# Design review: a minibinder for DinB

The target is the damage-inducible protein DinB from Chloroflexota.

Target sequence: MEAFLNPEYFNRLYDYNYWAHRRVWDCVMELNPEEFETDLDYSIGSIRTQVIHTMGVEHWWITFLSEGILSFLDIEDYPNRTVIRDKWDEIEAYVRGYIQSLTPAELDREVKPPFWEDHERPVKVWEALLQVANHSTDHRAQTLAGLHRLGAPTVGQDSLDYISDETALCNS

Starting binder sequence: MRKVTAEEAAQLAWIFPEDLRMVDRIIAFAKRQGISPEDLLREARELEDKGARFSEEIFRRAE

Modelled complex:
């Protein structure tokens, strides 16, 4: 069994992911509604689109890994930050439940999304979990850049800041 | 897994808007599901009307 098949690592990684998410989310909440929806003519458009996309990718992957089904969030169902926050809290609870249930065997399980071609290799659950966390970090950075362009406050998301946080250290 | 609809295939494309290899996978998958390029593109445009933003490359690759 490979050394990176450690459930404790992924529990810490996803706790960091939500710690960073909520720090950036607090900055997003400072926007007025017009700023939230302004197309920034970069990547996937507005801050609204960024947060819905990030949430939707997280939801899709974890639902696929956990239940083997395709489940999508429809952007029109998420018109404002109150609706987005409520759904993301629900998704976070679901994701944390799956992460807390991890075993080395689950991390080593192979999956293949149904839209991949027959010749493509499957991925391991741990590879997909790393992809989700990395994707979220990427889109948080894009969101922070968008916030800066809008003249809004921003915040750091360094993993070392998470590690030094007394609350985060209690979970290790 | 049941067959996906054209709308669901467009949602998949929106999940991976910046990954051209994934765009190719989704187009090939839509074809295997019997979804026409016209239907896929129509659904993608409807998602854009709702606020999604696709890479222009999905439209070129689906032609």
């Amino acid at each position: 069994m490979e050394a990176f098949l450690n459930p404790e690592y992924f529990n810490r990684l996803y706790d960091y992911n939500y710690w960073a998410h909520r720090r950036v989310w607090d900055c997003v909440m400072e926007l007025n509604p017009e700023e939230f929806e302004t197309d920034l003519d970069y990547s996937i458009g507005s801050i609204r689109t960024q947060v819905i996309h990030t949430m939707g990718v997280e939801h899709w992957w974890i639902t696929f890994l956990s239940e083997g089904i395709l489940s999508f969030l429809d952007i029109e169902d998420y018109p404002n930050r109150t609706v987005i926050r409520d759904k993301w809290d629900e998704i976070e609870a679901y994701v944390r439940g799956y992460i807390q249930s991890l075993t080395p065997a689950e991390l080593d399980r192979e999956v293949k999304p149904p839209f991949w071609e027959d010749h493509e290799r499957p991925v391991k659950v741990w590879e997909a979990l790393l992809q989700v966390a990395n994707h979220s970090t990427d889109h948080r950075a894009q969101t922070l850049a968008g916030l800066h362009r809008l003249g809004a406050p921003t915040v750091g998301q360094d993993s070392l800041d998470y590690i030094s946080d007394e609350t985060a250290l209690c979970n290790s | 897994m049941r067959k996906v609809t054209a709308e669901e295939a467009a949602q998949l494309a929106w999940i991976f808007p910046e990954d051209l290899r994934m765009v190719d996978r989704i187009i090939a998958f839509a074809k295997r599901q019997g979804i026409s390029p016209e239907d896929l593109l129509r659904e993608a445009r409807e998602l854009e009307d709702k606020g999604a933003r696709f890479s222009e490359e999905i439209f070129r690759r689906a032609e």

All structures here are computed rather than measured, so every effect on binding is a prediction.

## Methionine 1 to phenylalanine, arginine 53 to histidine

The first candidate changes binder methionine 1 to phenylalanine and arginine 53 to histidine. Met1 rests against target Leu70 and Pro114, while Arg53 forms salt bridges with target Asp39 and Asp41 and lies along Ile44.

It ranks about level with the starting design, which remains the incumbent. Phe1 meets target Phe64, Gly68 and Pro114. His53 gives up the salt bridges, hydrogen-bonds to the backbone of target Ser43 and touches Ile44 and Gly45. Gains and losses may cancel, or neither change may matter much.

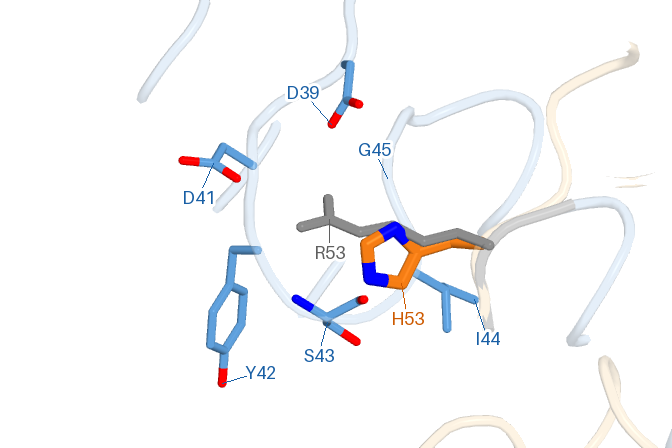
Binder arginine 53 to histidine beside target Asp39, Asp41 and Ser43, with the old side chain gray, the new one orange and target residues blue. The close-ups each come from a single predicted structure, whose polar contacts are dashed; a bond that most other predictions lack is treated as absent in the text.

## Glutamate 7 to aspartate, arginine 25 to isoleucine, arginine 32 to proline

Binder glutamate 7, close to the like-charged target Asp74, becomes aspartate. Arginine 25, which lies against target Trp116 and pairs with Glu120, becomes isoleucine. Arginine 32, hydrogen-bonded to the Trp116 backbone, becomes proline.

The candidate ranks lower and is dropped. It has no reliably modeled placement on the target. Isoleucine cannot keep the salt bridge and proline may disrupt the second helix, but the effects cannot be separated.

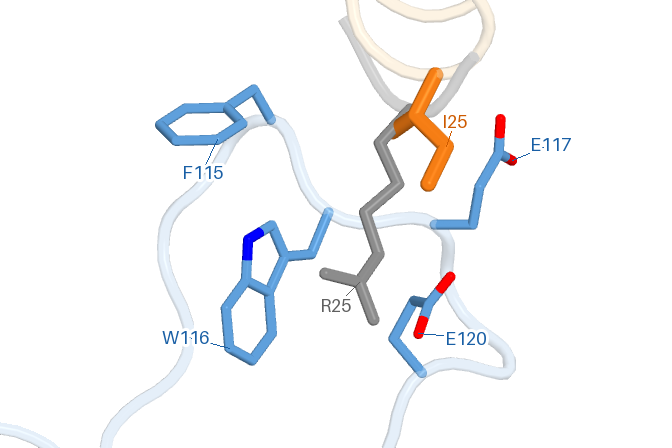
Binder arginine 25 to isoleucine near target Trp116 and Glu120.

## Arginine 25 to lysine

Here binder arginine 25, the partner of target Trp116 and Glu120, changes alone to lysine.

This candidate ranks far higher and becomes the incumbent. Lys25 keeps the Glu120 salt bridge and lies against target Phe115. Elsewhere, binder Trp14 gains a backbone hydrogen bond to target His53, while binder Arg21 loses its pairing with Glu120, and Met1 and Met22 lose some packing. The slimmer cation may let the binder seat better, though the contacts do not fully explain so large a gain.

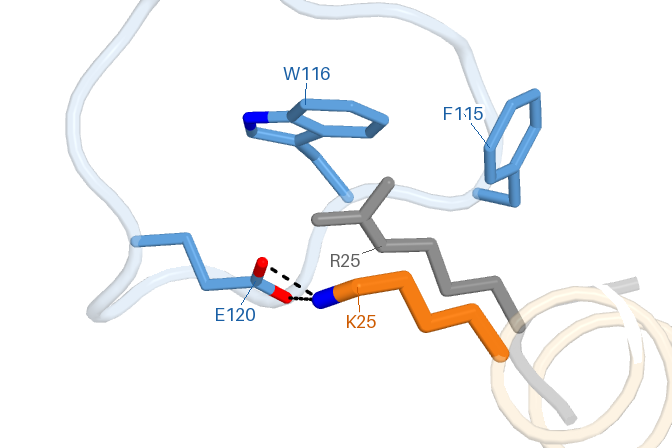
Binder arginine 25 to lysine with target Phe115, Trp116 and Glu120.

## Glutamine 11 to glycine, tryptophan 14 to tyrosine, glutamate 18 to glycine

Binder glutamine 11 and glutamate 18 both become glycine, and tryptophan 14 becomes tyrosine. Gln11 touches target Phe72 and hydrogen-bonds to Asp74, Trp14 sits against target Thr49, Ile52, His53 and Ile75, and Glu18 only grazes target Ser43.

The result ranks far lower, with no dependable docked structure. A smaller ring at position 14 may leave space unfilled, and glycine at 11 removes a bonding side chain while probably loosening the first helix.

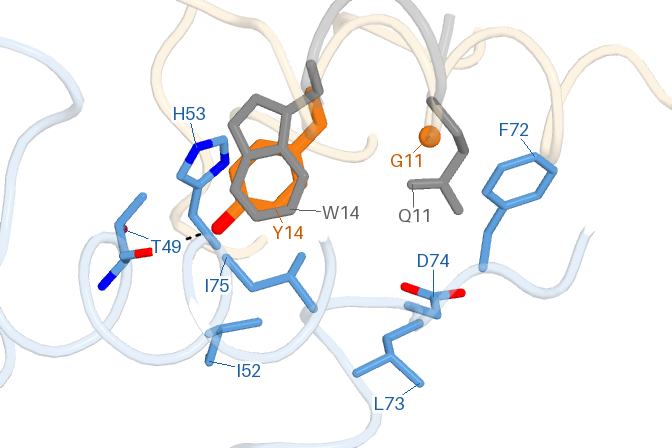
Binder tryptophan 14 to tyrosine and glutamine 11 to glycine near target Ile52, His53, Phe72 and Asp74.

## Phenylalanine 16 to isoleucine

Binder phenylalanine 16, which nestles against target Trp61 and Phe115, changes to isoleucine.

The candidate falls far lower in rank, and its position on the target is uncertain. Isoleucine is also hydrophobic, so the loss suggests that these aromatic neighbors need the reach or flat face of a ring.

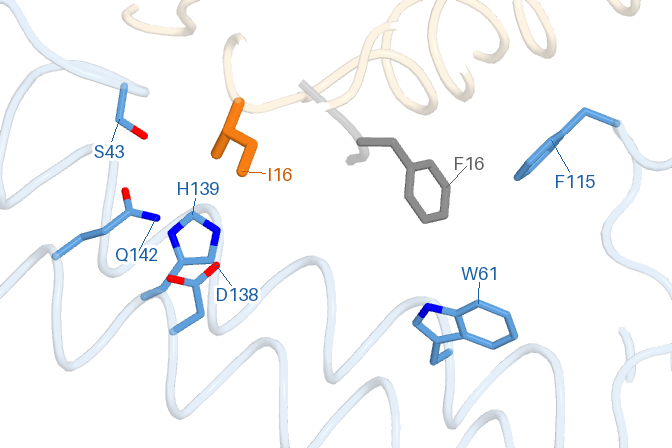
Binder phenylalanine 16 to isoleucine, overlaid on the incumbent's pose, near target Trp61 and Phe115.

## Valine 4 to phenylalanine, glutamate 7 to methionine, glycine 51 to alanine

Binder valine 4, in marginal contact with target Leu70, becomes phenylalanine. Glutamate 7, near target Asp74, becomes methionine, and glycine 51, whose backbone hydrogen-bonds to target Thr49, becomes alanine.

Together they rank far lower and yield no trustworthy complex. Alanine may strain a loop that relies on glycine's flexibility, or the new ring may crowd its neighbors.

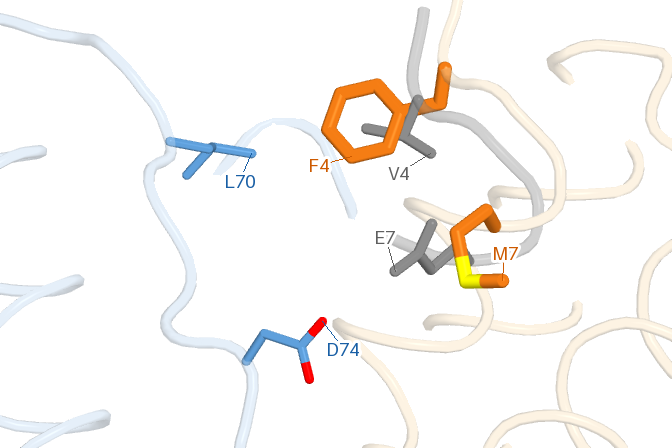
Binder valine 4 to phenylalanine and glutamate 7 to methionine near target Leu70 and Asp74.

## Glutamate 7 to aspartate, glutamine 11 to lysine, alanine 52 to threonine

This candidate changes binder glutamate 7 to aspartate, glutamine 11 to lysine and alanine 52 to threonine. Glu7 is near target Asp74, Gln11 engages Phe72 and Asp74, and Ala52 brushes target Ile75.

It ranks far lower and cannot be placed with confidence. Asp7 retains the negative charge, and Lys11 may not reproduce glutamine's hydrogen bond, but neither is tested alone.

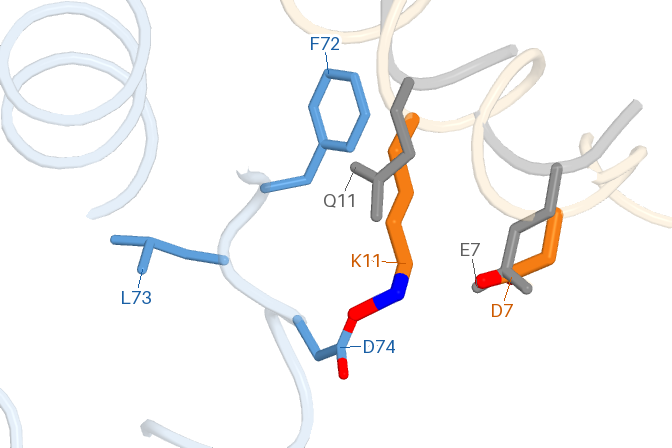
Binder glutamine 11 to lysine and glutamate 7 to aspartate beside target Phe72, Leu73 and Asp74.

## Glutamate 7 to aspartate, phenylalanine 16 to leucine, methionine 22 to glutamate

Binder glutamate 7, by target Asp74, again becomes aspartate. Phenylalanine 16, against target Trp61 and Phe115, becomes leucine, and methionine 22, against target Trp116, becomes glutamate.

The combination ranks far lower, with its docking unresolved. Losing the ring at 16 is a plausible cause, given the isoleucine result, though a charge beside Trp116 could also contribute.

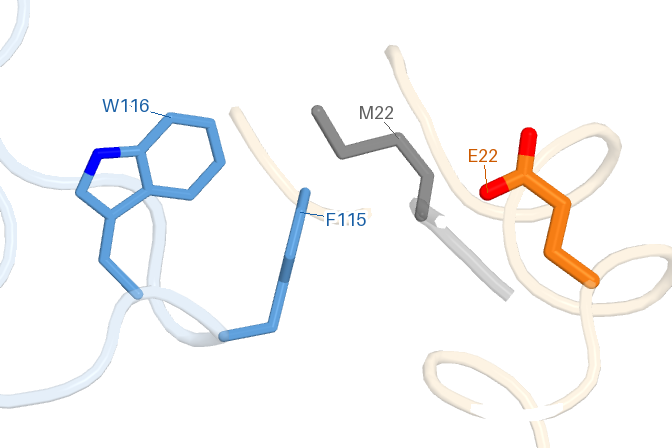
Binder methionine 22 to glutamate, overlaid on the incumbent's pose, near target Phe115 and Trp116.

## Glutamate 8 to glutamine, isoleucine 15 to glutamate

Binder glutamate 8, which leans on target Phe72, changes to glutamine. Isoleucine 15, tucked against target Val57, Trp60 and Phe72, changes to glutamate.

This pair ranks far lower, and no convincing binding arrangement emerges. Position 15 is the likelier cause, since burying a carboxylate among hydrophobic residues costs it its contact with water.

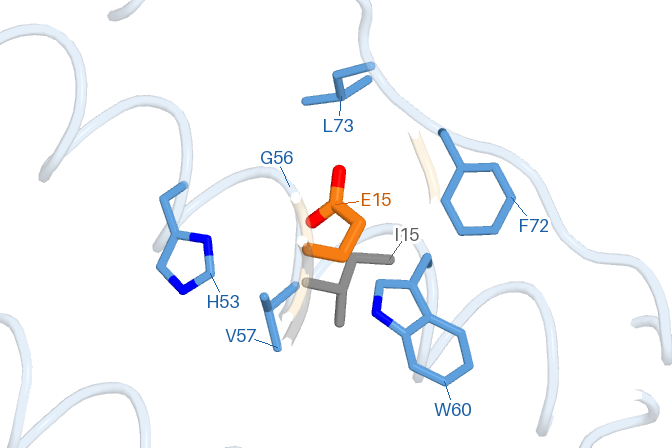
Binder isoleucine 15 to glutamate among target Val57, Trp60 and Phe72.

## Phenylalanine 16 to lysine

Binder phenylalanine 16, the neighbor of target Trp61 and Phe115, now becomes lysine.

The candidate ranks far lower and lacks a well-defined placement. Lysine has length but adds a charge and offers no ring. Like isoleucine and leucine, it probably cannot fill this aromatic site as phenylalanine does.

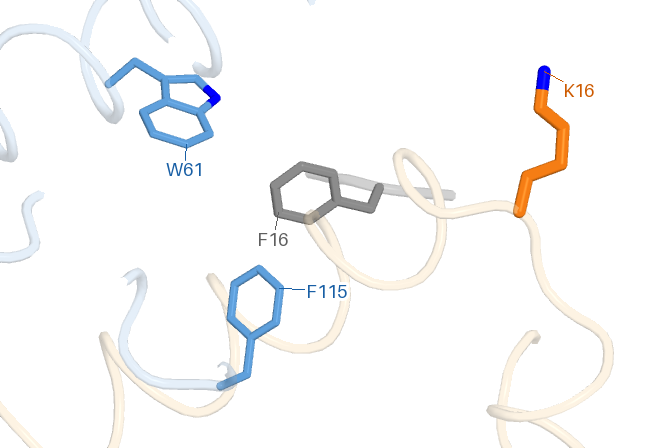
Binder phenylalanine 16 to lysine, overlaid on the incumbent's pose, with target Trp61 and Phe115.

## Leucine 12 to isoleucine

Binder leucine 12, which contacts target Trp60, Phe72 and Phe115, changes to isoleucine.

It ranks lower, so leucine stays. Ile12 keeps both phenylalanines but no longer reaches Trp60, and the hydrogen bonds from binder Gln11 to target Asp74 and binder Trp14 to target His53 disappear. Branching nearer the backbone may shift how the helix sits.

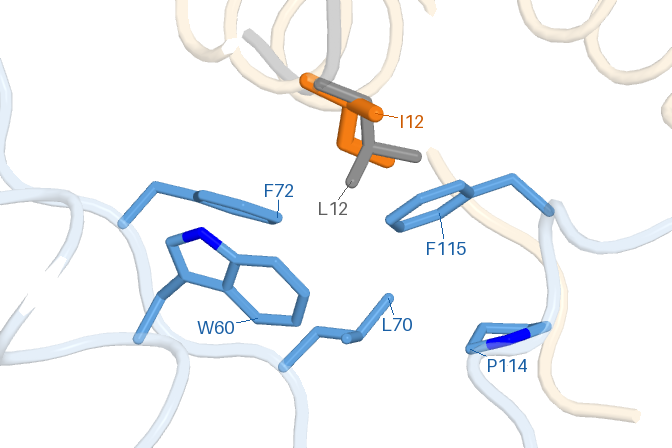
Binder leucine 12 to isoleucine among target Trp60, Phe72 and Phe115.

## Isoleucine 26 to valine, leucine 47 to glutamine, arginine 53 to leucine

Binder isoleucine 26, against target Phe115, becomes valine. Leucine 47, which skims target Ile75, becomes glutamine, and arginine 53, paired with target Asp39 and Asp41, becomes leucine.

The candidate ranks far lower, without a credible bound structure. The earlier histidine candidate lost the same salt bridges and held level, so their loss may not be the whole explanation. Trimming Ile26 or making position 47 polar could also weaken the binder's own packing.

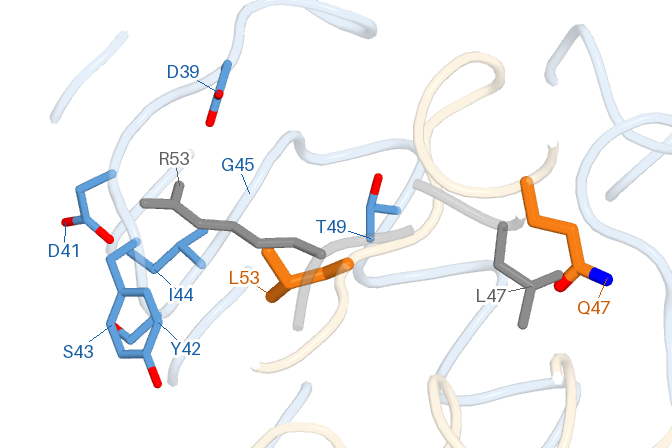
Binder arginine 53 to leucine and leucine 47 to glutamine near target Asp39, Asp41, Ile44 and Thr49.

## Glutamate 18 to aspartate

Binder glutamate 18, a loop residue in slight contact with target Ser43, shortens to aspartate.

This change ranks higher and joins Lys25 in the incumbent. Asp18 makes no persistent contact with the target, although binder Met22 regains its packing against target Phe115. The contacts say little about the gain; aspartate may simply suit the loop better.

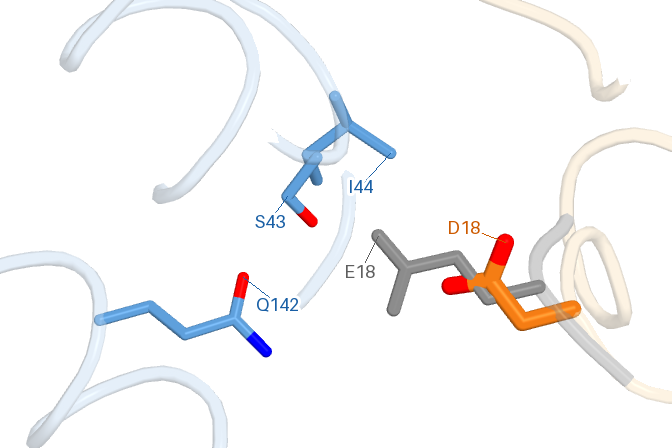
Binder glutamate 18 to aspartate near target Ser43, Ile44 and Gln142.

## Glutamate 7 to lysine, isoleucine 15 to valine, proline 17 to serine

Binder glutamate 7, facing target Asp74, becomes lysine. Isoleucine 15, against target Val57, Trp60 and Phe72, becomes valine, and proline 17, against target His53, becomes serine.

The candidate ranks higher, and all three changes carry forward. Lys7 turns a repulsion into a salt bridge with Asp74, Val15 keeps the same hydrophobic partners, and Ser17 only grazes His53. Binder Asp18 now hydrogen-bonds to target His135 and His139, perhaps because the loop is freer without proline. No single change can be credited.

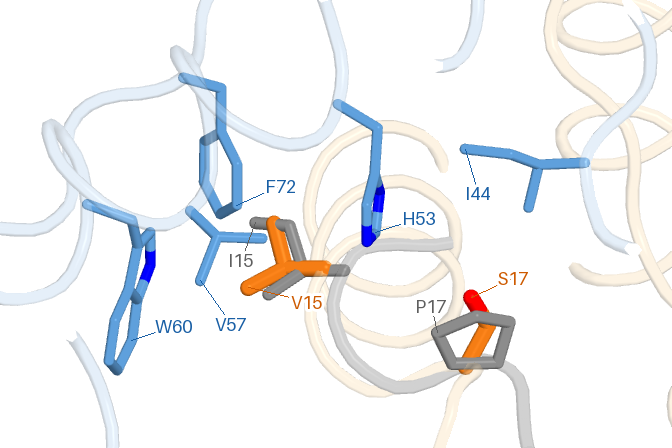
Binder isoleucine 15 to valine and proline 17 to serine near target His53, Val57, Trp60 and Phe72.

## Leucine 12 to glutamate

Binder leucine 12, set among target Trp60, Phe72 and Phe115, changes to glutamate.

The ranking is far lower. Glu12 hydrogen-bonds to Trp60 and still touches Phe115, but loses Phe72, and binder Gly51 loses its bond to target Thr49. The new hydrogen bond probably cannot repay burying a charge. With the isoleucine result, this suggests that both shape and hydrophobicity matter here.

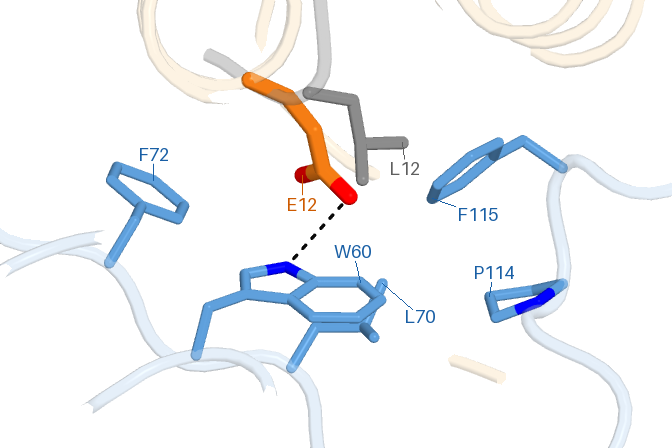
Binder leucine 12 to glutamate with target Trp60, Phe72 and Phe115.

## Glutamate 8 to tyrosine

Binder glutamate 8, alongside target Phe72, becomes tyrosine.

This candidate ranks far lower. Tyr8 keeps Phe72 and adds target Leu70, but the binder loses the contacts of Lys7 with target Asp74, Trp14 with Thr49 and Lys25 with Phe115. The bulky ring may nudge the binder out of position, trading several useful contacts for a local one.

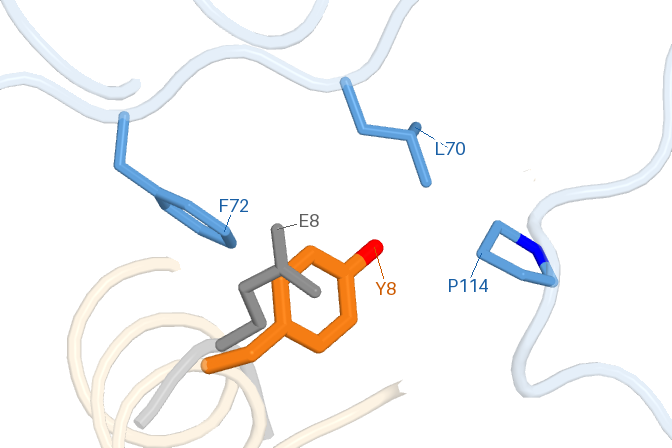
Binder glutamate 8 to tyrosine near target Leu70, Phe72 and Pro114.

## Methionine 22 to glutamine, alanine 52 to glutamine

Binder methionine 22 and alanine 52 each change to glutamine. Met22 lies against target Phe115 and Trp116, while Ala52 scarcely reaches target Thr49 and Ile75.

The pair ranks higher and becomes the incumbent. Gln22 keeps both aromatic contacts and adds a hydrogen bond to Trp116. Gln52 lies against Ile75 and bonds to its backbone, while binder Trp14 loses touch with that residue. Binder Arg32 also gains a bond to the Phe115 backbone. Neutral amides plausibly suit these sites by combining packing with hydrogen bonding, though their separate contributions are unknown.

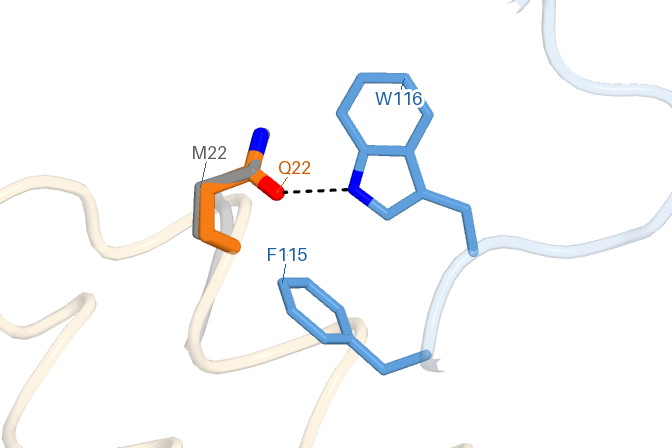
Binder methionine 22 to glutamine beside target Phe115 and Trp116.

## The resulting design

The last incumbent is the best design overall. It ranks far higher than the start and has a confidently predicted interface, carrying Lys7, Val15, Ser17, Asp18, Gln22, Lys25 and Gln52.

Final binder sequence: MRKVTAKEAAQLAWVFSDDLRQVDKIIAFAKRQGISPEDLLREARELEDKGQRFSEEIFRRAE

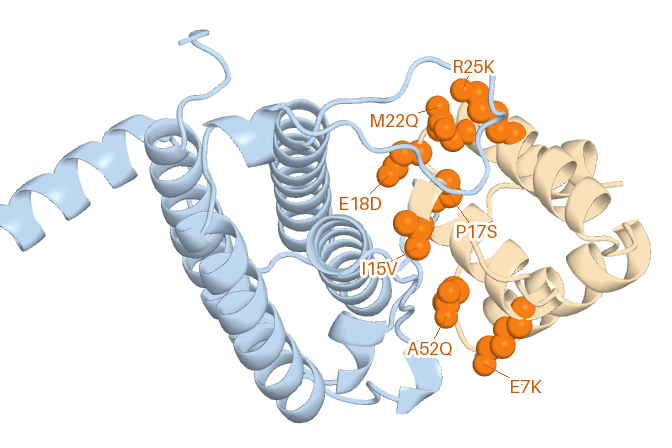
The whole final complex, with the target pale blue, the binder pale orange and side chains that differ from the start as orange spheres.

## What this target wants from a binder

The predictions favor a closely fitted hydrophobic face on the binder's first helix. Leu12 and Phe16 have the clearest support, meeting the aromatic patch of target Trp60, Trp61, Phe72 and Phe115. Position 15 accommodates valine or isoleucine, and Trp14 covers target Thr49, Ile52 and His53. On the second helix, Ile26 and Phe29 add packing against target Phe115.

Around that face, the models favor lysine at binder position 25 opposite target Glu120, and aspartate at 18, which ends up bonded to target His53, His135 and His139. Lys7 opposite target Asp74, Ser17, and glutamines at 22 and 52 are supported only in combination. Binder Gln11 and Gly51 supply hydrogen bonds, and Lys50 and Arg53 pair with target Glu76, Asp39 and Asp41, though none is tested alone.

The predictions argue against charges at binder positions 12 and 16, and probably 15, against isoleucine in place of Leu12 or Phe16, and against a bulky ring at 8. An added contact appears worthwhile only when the rest of the interface stays seated.